# Mutations in a nanobody designed against a DUF3223 domain-containing protein

The target was a DUF3223 domain-containing protein from Roseobacter sp.

Target sequence: MARKIPVTVGGIEYESKKDAIEHFKKMLNRYDIGDRVSAGDQAELHELVKRHPEAEARIGTGVESFSVRDGDFGTQCFSITRLDGTTQNFSFRACI

Starting nanobody (VHH) binder, numbered sequentially along the chain: EVQLVESGGGLVQPGGSLRLSCAASGFTISDYFMAWFRQAPGKEREGVSGILIDDGSTYYADSVKGRFTISSDNAKNTVYLQMNSLRPEDTAVYYCARLLDDGIDSLTADDFAYWGKGTLVTVSS

Here is the predicted structure of the unmutated complex.
Amino acid sequence: MARKIPVTVGGIEYESKKDAIEHFKKMLNRYDIGDRVSAGDQAELHELVKRHPEAEARIGTGVESFSVRDGDFGTQCFSITRLDGTTQNFSFRACI
Amino acid sequence: EVQLVESGGGLVQPGGSLRLSCAASGFTISDYFMAWFRQAPGKEREGVSGILIDDGSTYYADSVKGRFTISSDNAKNTVYLQMNSLRPEDTAVYYCARLLDDGIDSLTADDFAYWGKGTLVTVSS
Repeated sequence: MARKIPVTVGGIEYESKKDAIEHFKKMLNRYDIGDRVSAGDQAELHELVKRHPEAEARIGTGVESFSVRDGDFGTQCFSITRLDGTTQNFSFRACI
Repeated sequence: EVQLVESGGGLVQPGGSLRLSCAASGFTISDYFMAWFRQAPGKEREGVSGILIDDGSTYYADSVKGRFTISSDNAKNTVYLQMNSLRPEDTAVYYCARLLDDGIDSLTADDFAYWGKGTLVTVSS
């Protein structure tokens, strides 16, 4: 029997990695490619991206906003627009 | 320990064909989404093709669709990439990769935890 390991993102605790993944998967699926992420969801994503193993590289000059852009293989993914205007896709799963 | 070993790269003329192999050990390929990525000099690593062997689903980048075919041999625990009608822009190091988790709804190279060392494909006249 696999042991569940809780995940905390920005003060919100999920009982398992699977629960956190489902939350952000549902969040992503509310958007289409090209959409800007809502203000409430951006706050959650800002806390999430800090958990990325390479958070400094992903954030770069700083986060201006979040959007949804093209991923690989015809998928979509979350993306950072940095303060210097550059963009950076990131995996929400890698943050969990 | 998970290991992925690519082979089959080489020098080929435009219009030619190559078949790449990715021999996997330490896990069963049919349980995971397996993919090929490539990286050309000075460019970012990009997804080429993927396969979810359990249900037979295959995925291709637009730039290779119709020319490349991903397949597997479960008995040999090996994934293949048949590359036909090769072009100079296909020149790259090709990497085999295994998805970290089981979701394929949002994929970047970030989502793959295990990578081979790569095999070089050069398409030049």

All structures and binding effects were predictions from computer-generated interfaces, not measurements.

## Round 1

The D105P + S106L + T108N variant was predicted to bind less strongly than the parent sequence. In the binder's CDR3, D105 had formed a salt bridge with target R93 and packed against target K25, S106 had hydrogen-bonded to the target Q76 backbone, and T108 had rested on target C77. The variant could not be placed reliably, so the loss of these contacts was only a possible cause.

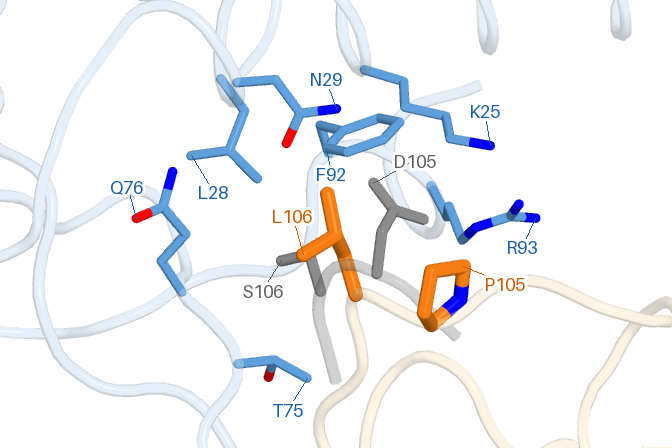
D105P and S106L near target K25, Q76 and R93, with old side chains gray, new ones orange and target residues blue. Throughout, dashed lines are the polar contacts of just the one model drawn; a bond that most other predictions lack is treated as absent in the text.

## Round 2

D101N + S106A + L107I + D111E loosened the binder's predicted hold on the target. Among these CDR3 residues, D101 had only grazed target I21 and R93, whereas L107 had packed against target F73 and T75 and made backbone hydrogen bonds with target D72 and T75. Alanine could not supply the hydroxyl of S106, and glutamate might have overreached the hydrogen bond from D111 to target S91. No dependable structure emerged to test either idea.

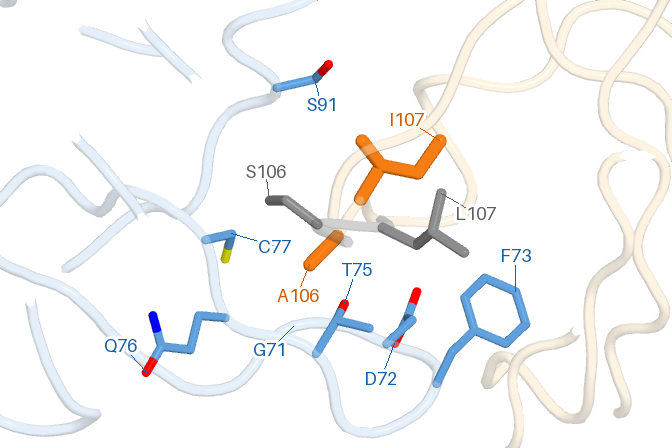
S106A and L107I near target D72, F73, T75 and Q76.

## Round 3

In the D101Y + I104S + T108Y variant, predicted recognition of the target was poorer. Binder D101 and I104 had been peripheral, the latter just brushing target T75. Tyrosine may have been too bulky for the place of T108 against target C77, but the binding mode was uncertain and no mutation was isolated.

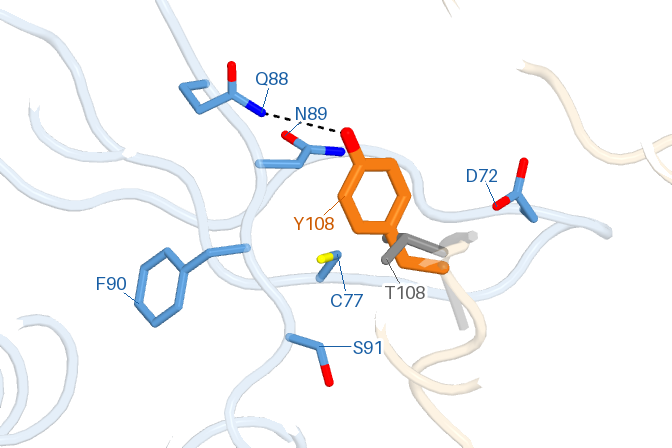
T108Y near target C77, N89, F90 and S91.

## Round 4

The predicted affinity conferred by G103D roughly equalled that of the parent sequence. The CDR3 glycine had scarcely reached target R93. Aspartate packed against it and formed salt bridges with target K25 and R93, while binder D105 also gained a bridge to K25. The cost of stripping water from these charges may have offset the new pairings. The starting sequence remained the parent.

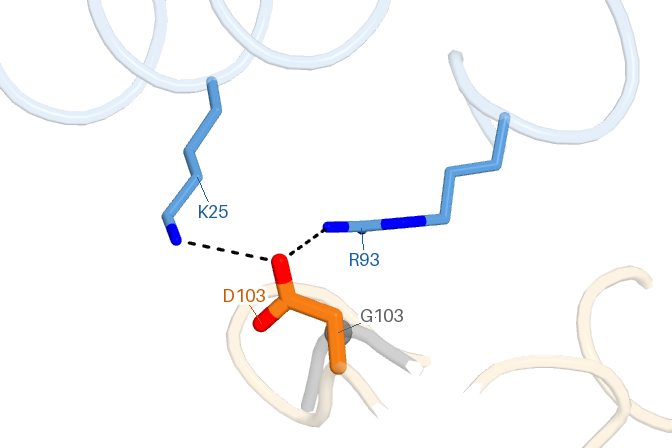
G103D near target K25 and R93.

## Round 5

The modelled affinity of G103L + I104F + L107F + D111T came out behind that of the parent sequence. Three CDR3 side chains grew, including the one lying against target F73 and T75, and the carboxylate that had bonded to target S91 was removed. Crowding was plausible, although no trustworthy complex was obtained.

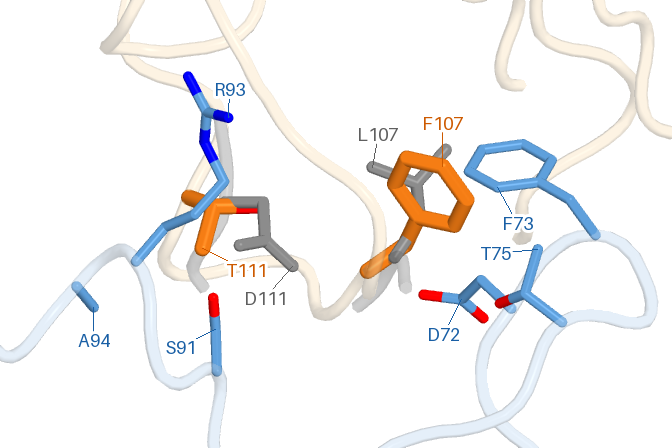
L107F and D111T near target F73, T75 and S91.

## Round 6

The L107E variant was expected to lose affinity for the target. Its binding geometry was unresolved, but the mutation placed a carboxylate where leucine had covered target F73 and T75 and paired with the backbone of target D72. Repulsion from that aspartate, or poorer packing, could have been responsible.

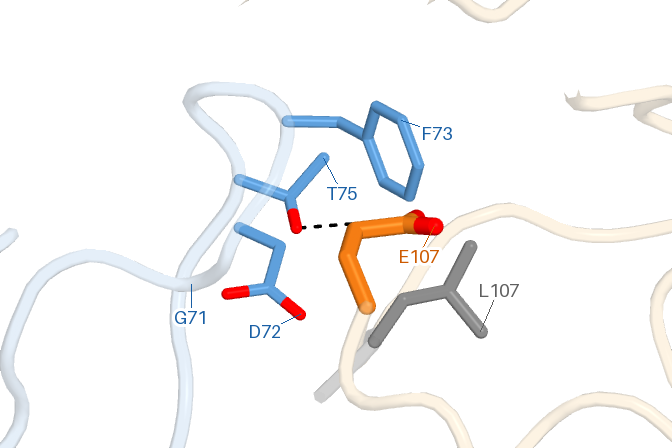
L107E near target D72, F73 and T75.

## Round 7

The I104L variant appeared, in the predictions, to bind more strongly than the parent sequence. Both side chains made only glancing contact with target T75, so the contacts did not explain the gain. Moving the branch away from the backbone may have eased the CDR3 conformation. This variant became the parent.

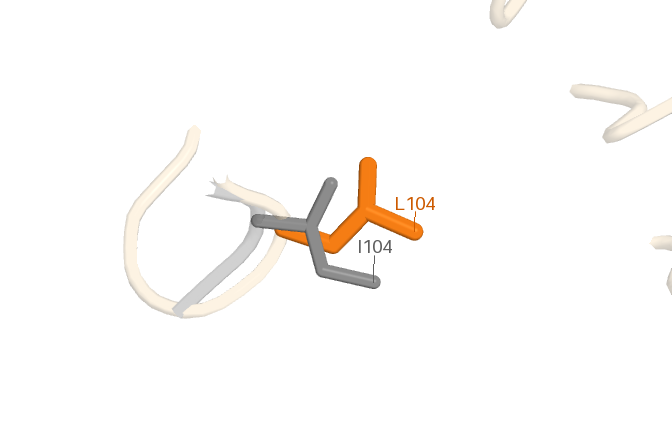
I104L, with no target residue close enough to be drawn.

## Round 8

D105L + L107A + T108D left the predicted hold on the target far looser. The mutations removed the charge paired with target R93, shortened the side chain against target F73 and T75, and introduced a charge beside target C77. Without a credible structure, the loss could not be apportioned among them.

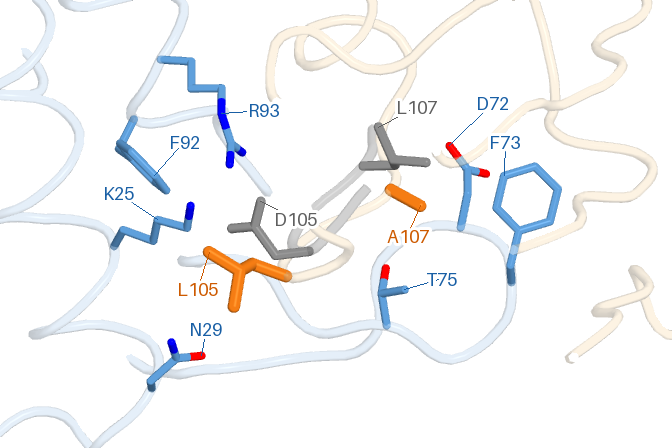
D105L and L107A near target K25, F73, T75 and R93.

## Round 9

Modelled recognition of the target was poorer in the A35S + D101T + L107A + D111G variant. Binder A35, in CDR1, and L107 had both packed against target F73, and glycine could not reproduce the side-chain hydrogen bond to target S91. A more polar, less filled pocket around F73 was one possible explanation, though the variant's position on the target was unclear.

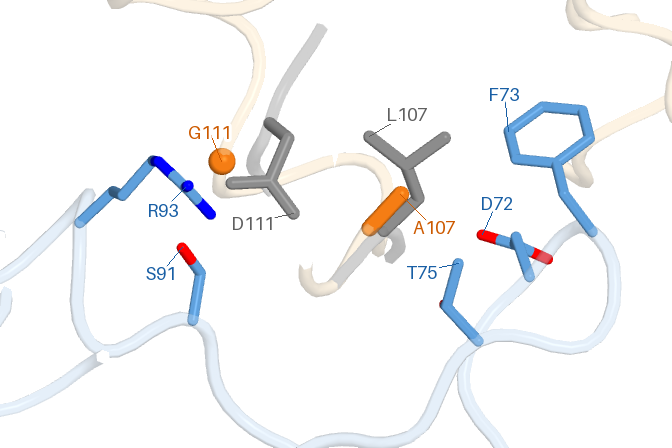
L107A and D111G near target F73, T75 and S91.

## Round 10

The computed affinity conferred by T108K trailed that of the parent sequence by a wide margin. Threonine had packed against C77 on a target strand, and the lysine variant found no convincing placement. This single mutation suggested that the site could not readily accommodate a long, charged side chain.

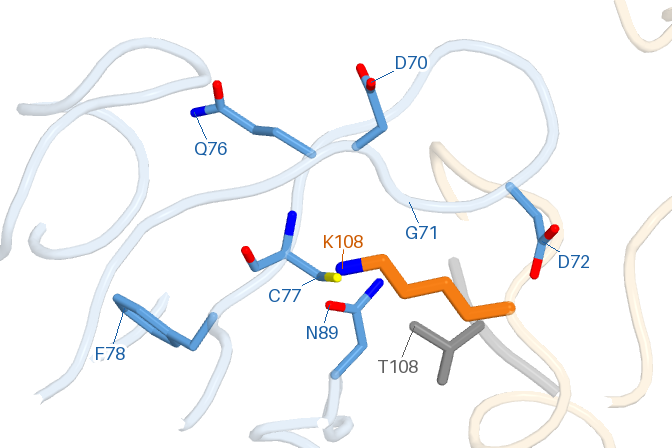
T108K, laid onto the earlier design's pose, near target D72, Q76 and C77.

## Round 11

Set against the parent sequence, G50S + T108I + D110E came out ahead in predicted affinity. In CDR2, S50 packed against target F73, which glycine had hardly touched, and binder Y59 gained packing and a hydrogen bond at the target G74 backbone. I108 kept the contact with target C77 and extended it to N89, F90 and S91. Isoleucine retained the branching of threonine without its hydroxyl, which plausibly suited this partly hydrophobic patch.

Binder E110 preserved the salt bridge with target R58 and the hydrogen bonds to target H52 and the S91 backbone, and added packing on target F90. The individual contributions were not separated, and all three mutations were carried forward.

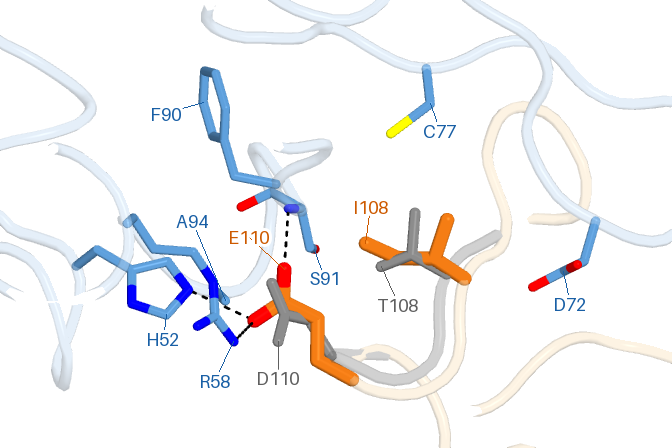
T108I and D110E near target H52, R58, C77, F90 and S91.

## Round 12

The G103E variant was predicted to gain affinity over the parent sequence. Unlike glycine, glutamate packed against target R93 and formed a salt bridge with target K25, although it also approached the like-charged target E22. Its extra length may explain why it helped where aspartate had not, but the two were tested in different parents and aspartate had also paired with K25. G103E was retained.

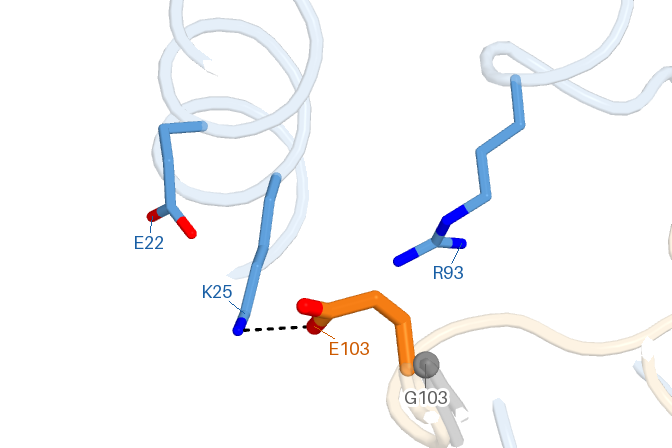
G103E near target E22, K25 and R93.

## Round 13

The Y59H + L100S + D105N + L107R variant seemed to bind more strongly than the parent sequence in the predictions. Binder H59 packed against target F73 and G74, as tyrosine had, and hydrogen-bonded to the G74 backbone. S100 packed against and hydrogen-bonded to target R93, where leucine had made no lasting contact. N105 exchanged the R93 salt bridge for hydrogen bonds to target N29 and the K25 backbone. R107 kept the contacts of leucine, and its positive charge may have suited the neighbourhood of target D72 better than glutamate had.

Elsewhere, framework E44 of the binder hydrogen-bonded to target Q88, and binder D102 gained a salt bridge with target K17 and packing on target I21. Binder E103 lost its bridge to target K25, and S106 its bond to target Q76. No single mutation could be credited, and all four entered the parent.

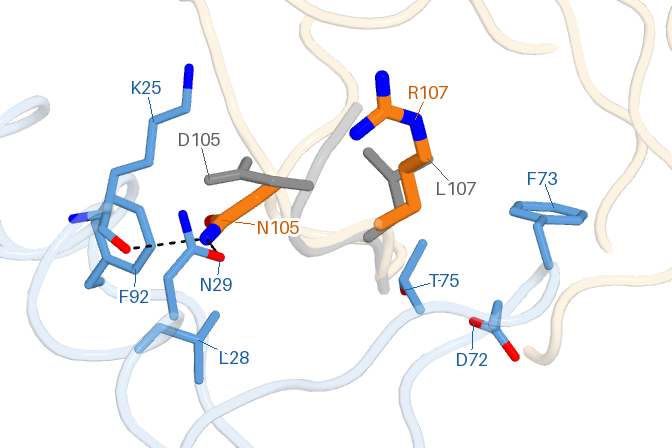
D105N and L107R near target K25, N29, D72, F73 and T75.

## Round 14

L104Y left the modelled hold on the target much looser than that of the parent sequence. Binder L104 had by then come to pack against target F92 and R93, whereas tyrosine touched only R93. Binder N105 also lost its bond to the target K25 backbone, and I108 its packing on target C77. The larger ring probably fitted poorly and displaced the neighbouring part of CDR3.

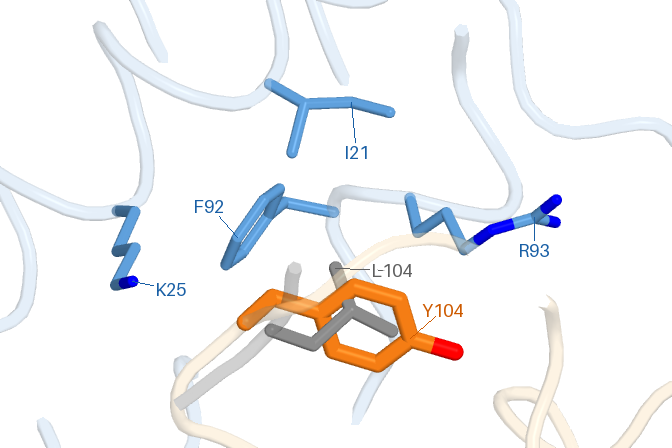
L104Y near target K25, F92 and R93.

## Round 15

In the F33I variant, computed recognition of the target was poorer. The CDR1 phenylalanine had packed against target F73, but isoleucine made no consistent contact, suggesting that the ring's reach mattered more than hydrophobicity alone. Binder S106 regained its bond to target Q76, while E44 and D102 lost their links to target Q88 and K17, respectively.

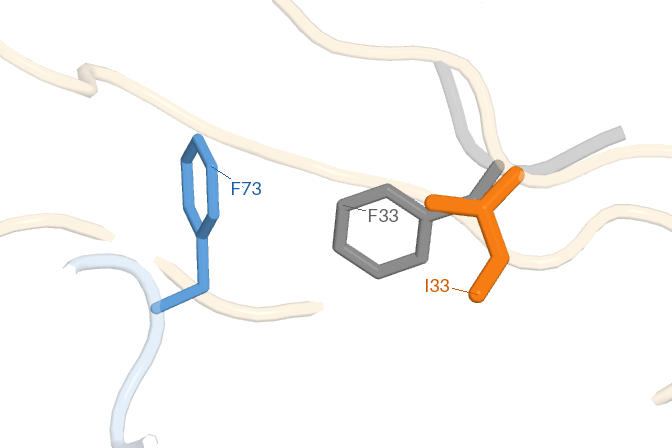
F33I near target F73.

## Round 16

The predicted affinity conferred by D102N + S106T + A113V trailed that of the parent sequence. Binder D102 had formed salt bridges with target K17 and R93 and packed against target I21, whereas neutral N102 made no stable contact. T106 traded packing on target C77 for target L28 and F92 and bonded to the Q76 backbone, while V113 lost a marginal contact with target R93. Binder E44 also lost its bond to target Q88. The missing carboxylate was a likely cause, but it was not tested alone.

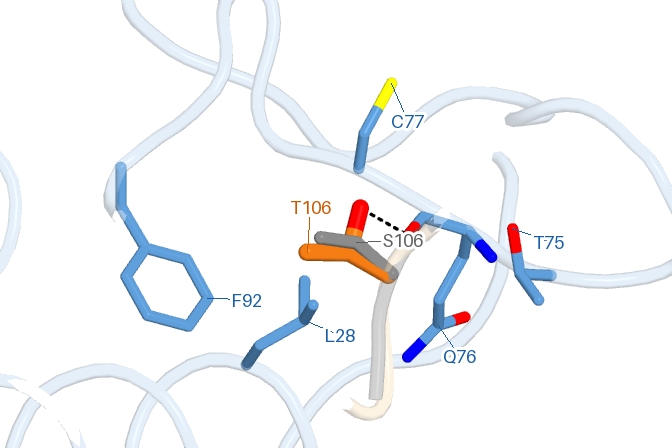
S106T near target L28, Q76, C77 and F92.

## Final design and target preferences

The best design came from round 13 and combined G50S + Y59H + L100S + G103E + I104L + D105N + L107R + T108I + D110E. It had a confidently modelled interface and was predicted to bind far more strongly than the starting sequence.

Final sequence: EVQLVESGGGLVQPGGSLRLSCAASGFTISDYFMAWFRQAPGKEREGVSSILIDDGSTHYADSVKGRFTISSDNAKNTVYLQMNSLRPEDTAVYYCARLSDDELNSRIAEDFAYWGKGTLVTVSS

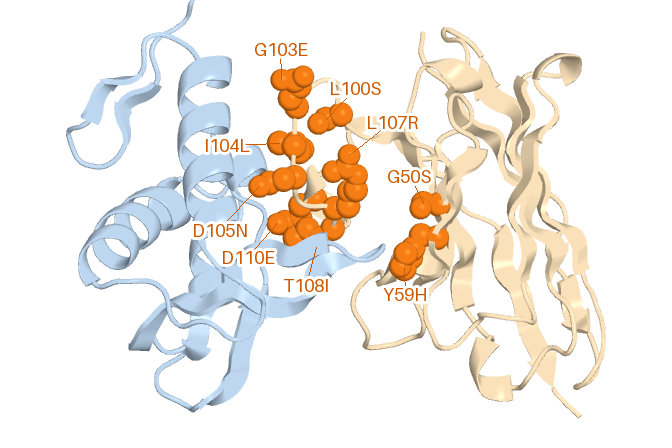
The final complex, with the target pale blue, the binder pale orange and side chains that differ from the start shown as orange spheres.

The predictions favored enclosing target F73 with binder F33, A35, F37, S50, H59, R107 and F112, with an aromatic ring preferred at 33. Backbone hydrogen bonds from binder G47 and R107 secured the adjacent target D72. At binder position 107, leucine and arginine both occurred in favored designs. Medium-sized aliphatic side chains suited two further sites: binder L104 against target F92 and R93, and binder I108 against target C77 and F90.

Around this core, the favored design paired binder carboxylates with basic target residues, D102 with K17 and R93, and E110 with R58. Binder S100, N105 and D111 supplied hydrogen bonds to target R93, N29 and S91, respectively. Glutamate was preferred to glycine at binder position 103, although its salt bridge did not persist, and extra charge pairs alone did not ensure a predicted gain. The single mutations argued against isoleucine at binder position 33 and glutamate at 107, and most strongly against tyrosine at 104 and lysine at 108.